# Shaping a minibinder against an RNase H domain

A phenylalanine in a surface loop was the most distinctive residue of this site, offering an aromatic ring amid leucines, lysines and asparagines. The target was an RNase H type-1 domain-containing protein from Candidatus Roizmanbacteria, and the binder was a 91-residue miniprotein.

Target sequence: MELKIFTDGGALNNPGTAASAFVVYSNKKILHQEAFAIGSNTNNFAEYTAVVKAYEWLLKNKPIDIAKINFYSDSNLIVNQLNGLFKIKNAVIREFVLKIRSLEQELNVPVTYRYIPREENQLADSLVKKILYSPRFPPARE

Starting binder: MKKYEIDIQVLQLGDVRAFVNADSEEPEILFDFEVEGDSREEALRKIRRVIRRYLRRLERKYGRRARITPTRGPREVGDKEQLREYRVTLE

The two are predicted to dock like this:
């Protein structure tokens, strides 16, 4: 099967309260969606975290017979860095890319990274926004 | 004296969008931004304005002169995508 994975990440005030999300599709059907609060971080940290979390989900759940994976992101930065078009001097970003290359090798299926406009990334964007603008709690113990 | 070198990538996306990335070993210098115009030319004018404002902020912050020099481009790098590369030094 071919998987399409939409990722998004964002931070208030950059850096600030941050969240990441990813949505996994097979044949236009959602297999999985997940979002994470990731504390105080930058927009770019959140974008990369979404990709890492998607790989970790894939490796844990190992959907049968993956033929290829197409990642979609509305971050021109991460798409061009992951495709090797932009050189990277920043140490944090280099560590993300190295980790993703290791995860790619472990998963061992063809992967692409493609840019999409934000208007085409609405579900992942909405998952991030729910965390960033969530009123929070209530506590579990009452 | 500490020397600051910044790589700038300007990516023109399709007909109406442009993107700039500023990358450096110094994390406080990092910057990226996207603009949309009514045309490729307008988007490019907007992104150049963004770059000039960014460079002025750096000059004020570090008390140094910014010099921007093209290092590569323009070149086609994808479907309707053109990349221009520059280096900025703060001296």
């Amino acid at each position: 099967m071919e998987l399409k994975i939409f990722t998004d990440g964002g931070a208030l005030n950059n850096p600030g309260t941050a969240a990441s999300a990813f949505v996994v599709y097979s044949n236009k059907k959602i297999l999985h969606q997940e979002a994470f609060a990731i504390g105080s971080n930058t927009n770019n940290f959140a974008e990369y975290t979404a990709v890492v979390k998607a790989y970790e989900w894939l490796l844990k759940n190992k959907p049968i017979d993956i033929a290829k994976i197409n990642f979609y992101s509305d971050s021109n930065l991460i798409v061009n860095q992951l495709n090797g078009l932009f050189k990277i001097k920043n140490a944090v970003i280099r560590e993300f890319v190295l980790k993703i290359r290791s995860l790619e090798q472990e998963l061992n299926v063809p992967v692409t990274y493609r840019y999409i406009p934000r208007e085409e990334n609405q579900l992942a964007d909405s998952l991030v926004k729910k965390i960033l603008y969530s009123p929070r709690f209530p506590p579990a113990r009452e | 004296m500490k020397k600051y070198e910044i790589d700038i990538q300007v990516l023109q996306l399709g007909d109406v969008r442009a993107f700039v990335n500023a990358d450096s070993e110094e994390p406080e210098i990092l910057f990226d931004f996207e603009v949309e115009g009514d045309s490729r030319e307008e988007a490019l004018r907007k992104i150049r304005r963004v770059i000039r404002r960014y460079l002025r902020r750096l000059e004020r912050k570090y008390g140094r002169r910014a010099r921007i020099t093209p290092t590569r481009g323009p070149r086609e790098v994808g479907d309707k995508e053109q990349l221009r590369e520059y280096r900025v030094t703060l001296e």

The phenylalanine, F86, lay in the target loop running from L85 to N90. Helical residues N44, N76, L77 and N80 and strand residue Y115 completed the site, which the binder met with its strands and loops. All structures and outcomes here were computed from models of the interface, not measured. Every substitution was made in the binder, on the best design so far, called the current lead.

## Round 1: F19H

The F19H mutant was predicted to bind far less avidly than the current lead. F19, on the binder's second strand, had packed against target N76, L77 and F86. With histidine, the complex could not be modelled reliably. A smaller, more polar ring probably suited this largely hydrophobic patch poorly.

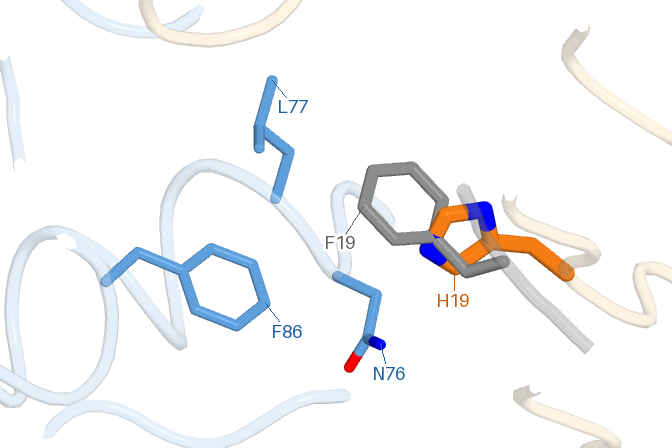
F19H beside target N76, L77 and F86, with the old side chain gray, the new one orange and target residues blue. In every panel, a dashed line is a polar contact in that particular model; only those that persist from model to model count as bonds in the text.

## Round 2: R17Y

The takeaway for R17Y was a sharp deterioration in predicted binding. On the second strand, R17 had hydrogen-bonded to target Y115 and formed a salt bridge with target E119. The variant had no dependable placement, perhaps because tyrosine lacks arginine's charge and flexible reach.

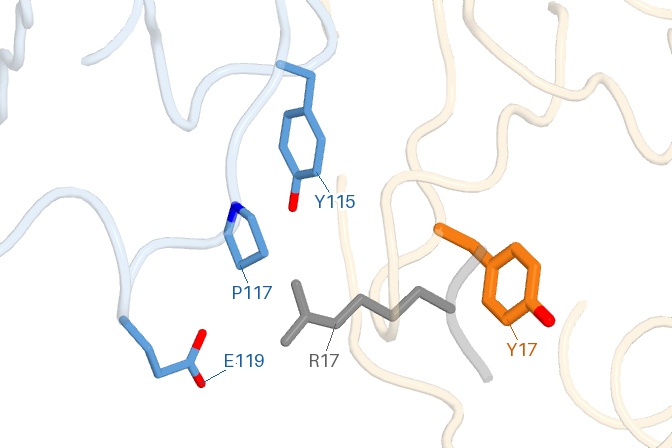
R17Y laid onto the earlier pose, near target Y115, P117 and E119.

## Round 3: S24Q

Swapped into the current lead, S24Q severely impaired modelled binding. S24, in a binder loop, had only grazed target K89 and N90, yet glutamine left the docking uncertain. Such light contacts did not explain the loss, though the loop may have needed a small residue.

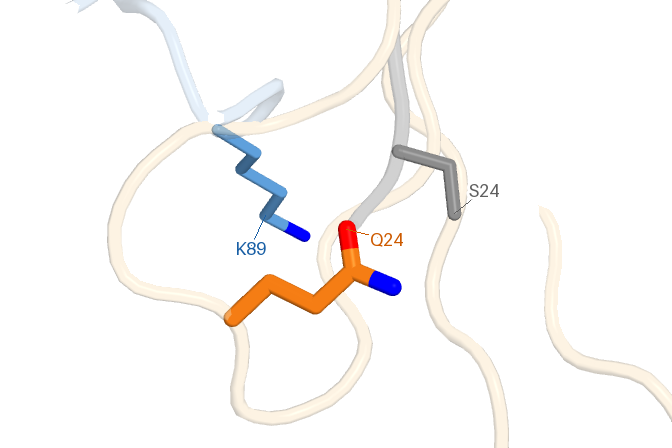
S24Q superimposed on the earlier pose, beside target K89.

## Round 4: D23R

The D23R variant was expected to bind much less tightly. D23, on the second strand, had packed against target I88 and K89 and hydrogen-bonded to the backbone of K89 and N90. No trustworthy complex emerged with arginine. A carboxylate is well suited to accepting backbone hydrogen bonds, whereas arginine cannot do so and would bring positive charge toward a lysine-bearing loop.

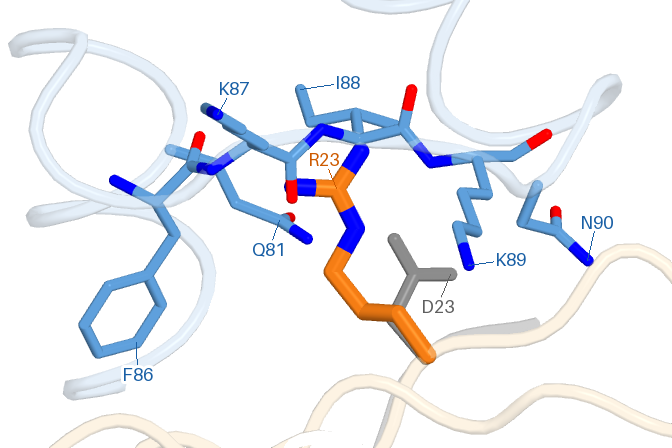
D23R laid onto the earlier pose, with target Q81 and F86 through N90.

## Round 5: R17I

Taken alone, R17I weakened predicted binding, and the binder's position became uncertain. Isoleucine could reproduce neither the hydrogen bond to target Y115 nor the salt bridge to E119. Together with R17Y, this suggested a preference for a long, positively charged donor.

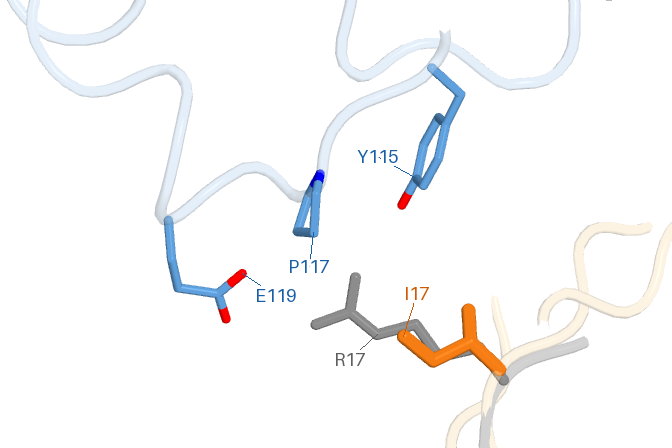
R17I overlaid on the earlier pose, near target Y115, P117 and E119.

## Round 6: D7Y and E25G

The D7Y and E25G double mutant was predicted to bind far less avidly, with no settled arrangement on the target. D7, on the first strand, had packed against target K89 and formed a salt bridge with it, while loop residue E25 also rested against that lysine. Removing both acids probably left K89 poorly complemented, but their separate effects were unresolved.

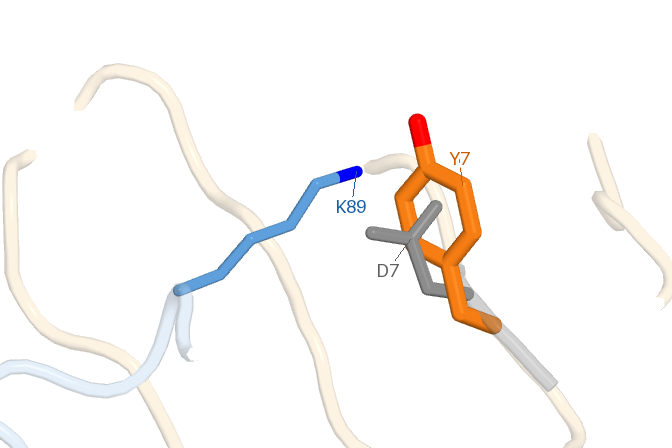
D7Y laid onto the earlier pose, beside target K89.

## Round 7: F19K

For F19K, computed binding deteriorated greatly. The phenylalanine's packing against target N76, L77 and F86 gave way to an unreliable model. Like histidine, lysine was more polar and could not supply the same hydrophobic face, which plausibly accounted for both results.

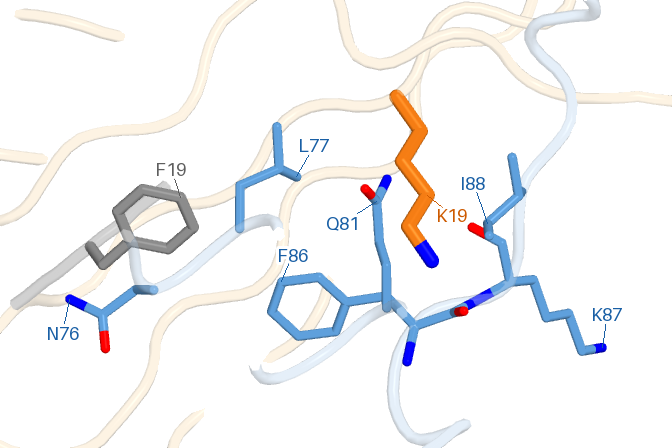
F19K superimposed on the earlier pose, among target N76, L77, Q81, F86, K87 and I88.

## Round 8: E34I

Introducing E34I badly impaired predicted binding and left the binder without a clear placement. E34, on the third strand, had merely brushed target N76 and Y115. Those contacts explained little, although a hydrophobic side chain may have been a poor neighbour for their polar groups.

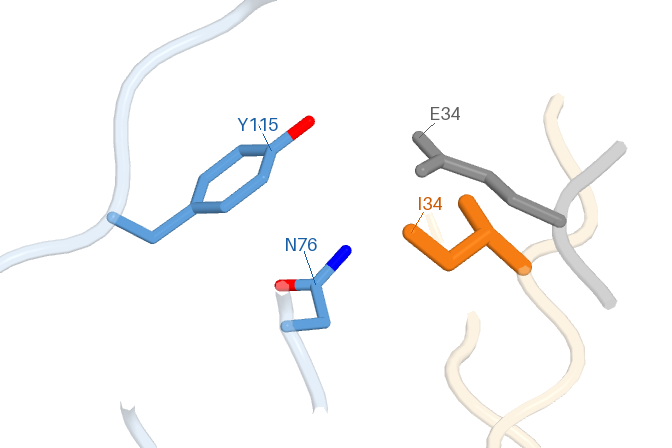
E34I laid onto the earlier pose, near target N76 and Y115.

## Round 9: L30D

The L30D variant was modelled as binding more tightly and became the current lead. Leucine in this binder loop had packed against target N90, whereas aspartate only lightly touched target N44. No strong new contact explained the gain, but a small polar residue may have fitted better among these asparagines.

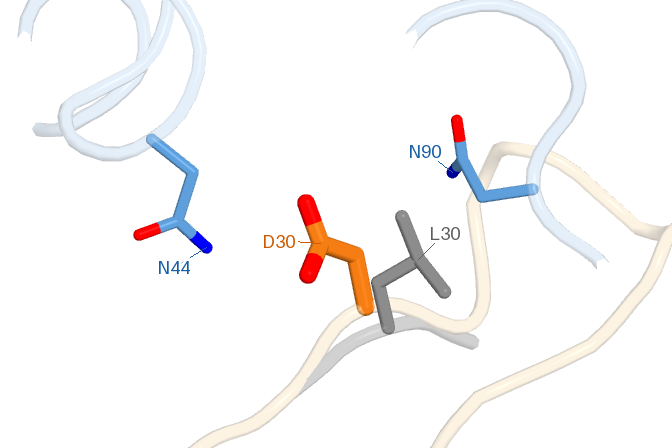
L30D with target N44 and N90.

## Round 10: D23Q

On its own, D23Q was expected to bind much less tightly than the new lead. Aspartate had packed against target I88 and K89 and bonded to the backbone of K89 and N90, but the glutamine variant could not be placed with confidence. Since both arginine and this neutral amide fared badly, aspartate's short reach, negative charge or both appeared important.

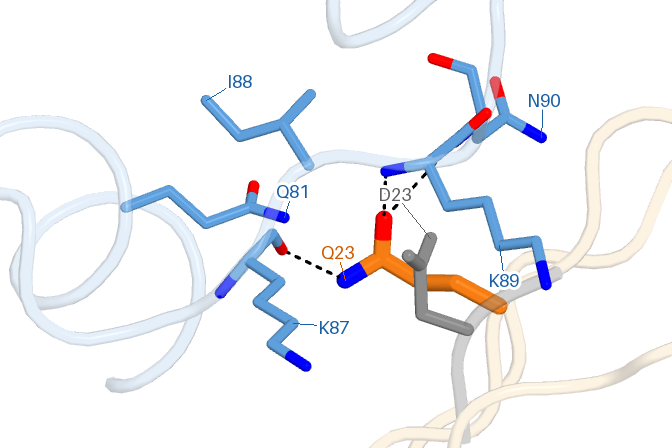
D23Q with target Q81 and K87 through N90.

## Round 11: D7V

The D7V mutant was predicted to bind less avidly. Valine still packed against target K89 but lost the salt bridge. Elsewhere, binder Q9 gained a hydrogen bond to the backbone of target K87, binder D30 bonded to target N90, and binder E85 formed a salt bridge with K87. These gains apparently did not make up for the lost charge pair.

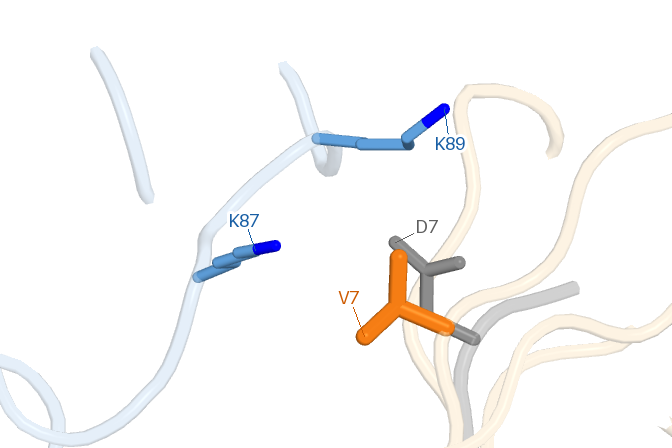
D7V with target K87 and K89.

## Round 12: L83P and E85Q

The takeaway for L83P with E85Q was a steep fall in predicted binding, with no credible docking. On the binder's sixth strand, L83 had packed against target L85, and E85 had just reached target K87. Proline can disrupt a strand, and glutamine removed a charge near a lysine, so either could have contributed.

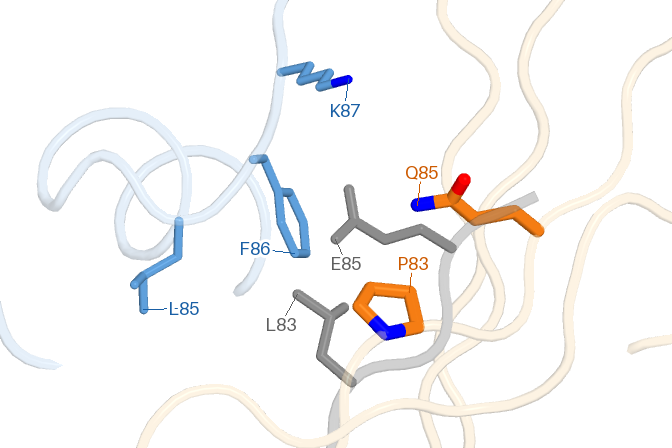
L83P and E85Q beside target L85, F86 and K87.

## Round 13: E34L

Placed in the current lead, E34L greatly impaired modelled binding. In this lead, E34 hydrogen-bonded to target N76, whereas leucine only skimmed N76 and Y115. With isoleucine also disfavored, the position seemed to need a polar side chain.

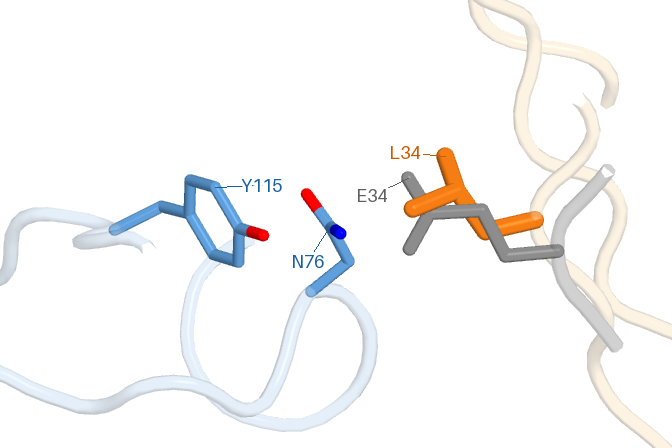
E34L near target N76 and Y115.

## Round 14: Q9N

The Q9N variant was computed to bind more tightly and was carried forward. On the first strand, asparagine packed against target F86 as glutamine had. Binder N21 now also packed against F86, and binder D30 hydrogen-bonded to target N90. The shorter amide may have let its neighbours settle closer.

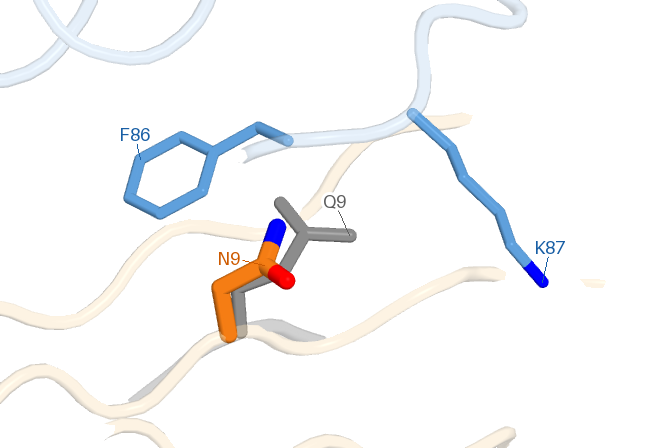
Q9N beside target F86 and K87.

## Round 15: V77I and L83F

Taken together, V77I and L83F strengthened predicted binding, and both were kept. Position 77, on the binder's fifth strand, still packed against target L85, while F83 on the sixth reached target F86 as well as L85. Larger hydrophobic side chains probably covered this patch more fully, though neither could be credited alone.

Binder L11 also gained packing against target N76, and binder R72 bonded to the backbone of target L85, at the price of approaching the like-charged K87. The N21 and D30 contacts gained in the previous round disappeared.

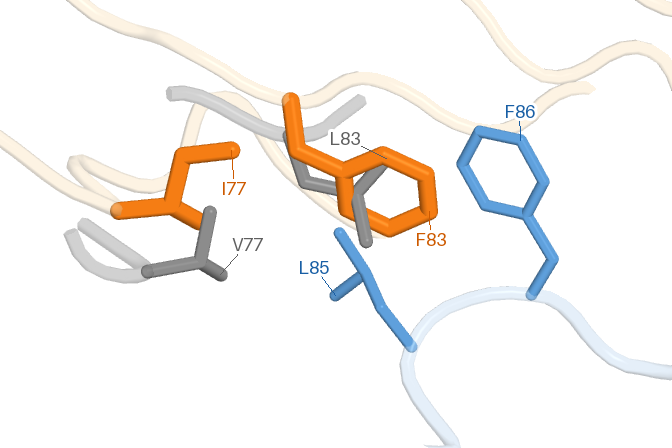
V77I and L83F beside target L85 and F86.

## Round 16: R17I and S24D

The R17I and S24D double mutant was predicted to bind far less avidly, and its placement was unreliable. In the current lead, R17 hydrogen-bonded to target Y115, and the backbone of S24 bonded to that of target N90. R17I had already been unfavorable in an earlier design, so the loss could not be assigned to S24D.

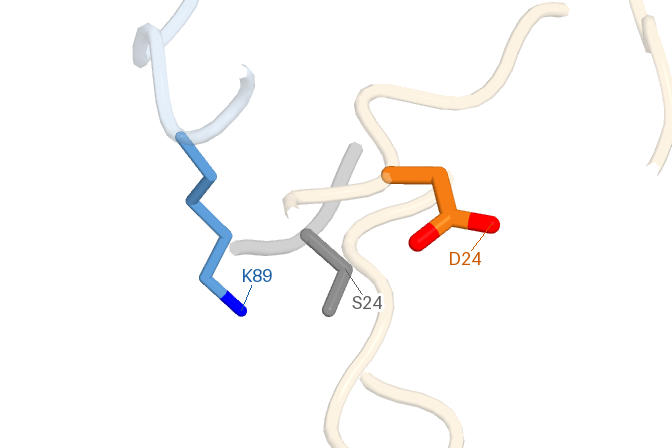
S24D beside target K89.

## What this target wanted from a binder

The best design came from round 15 and carried Q9N, L30D, V77I and L83F. It had a confidently modelled interface and was predicted to bind far better than the start.

Final binder: MKKYEIDINVLQLGDVRAFVNADSEEPEIDFDFEVEGDSREEALRKIRRVIRRYLRRLERKYGRRARITPTRGPREIGDKEQFREYRVTLE

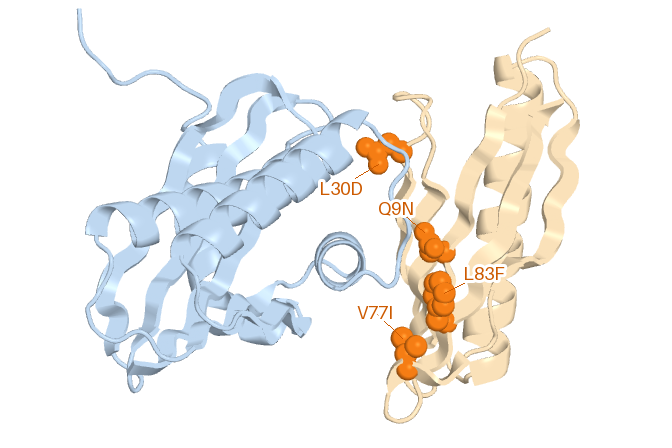
The final complex, with the target pale blue, the binder pale orange and side chains that differ from the start as orange spheres.

The predictions favored hydrophobic cover for target L77, L85 and F86, supplied by binder F19, L11 and the pair I77 and F83, with the short amide of N9 alongside. They also favored acids facing the target's loop lysines: binder E5 and D7 paired with K89, binder E85 paired with K87, and binder D23 held the backbone of K89 and N90.

Around this core, the models preferred polar side chains in the binder: aspartate at 30, which joined D32 in bonding to target N44, arginine at 17 for target Y115, and glutamate at 34. Serine was best left at 24.

The changes to avoid, by these predictions, were polar replacements for F19, loss of the aspartate at 7 or 23, uncharged replacements for R17, aliphatic residues at 34 and a longer side chain at 24. Proline at 83 remained suspect, although it was never tried alone.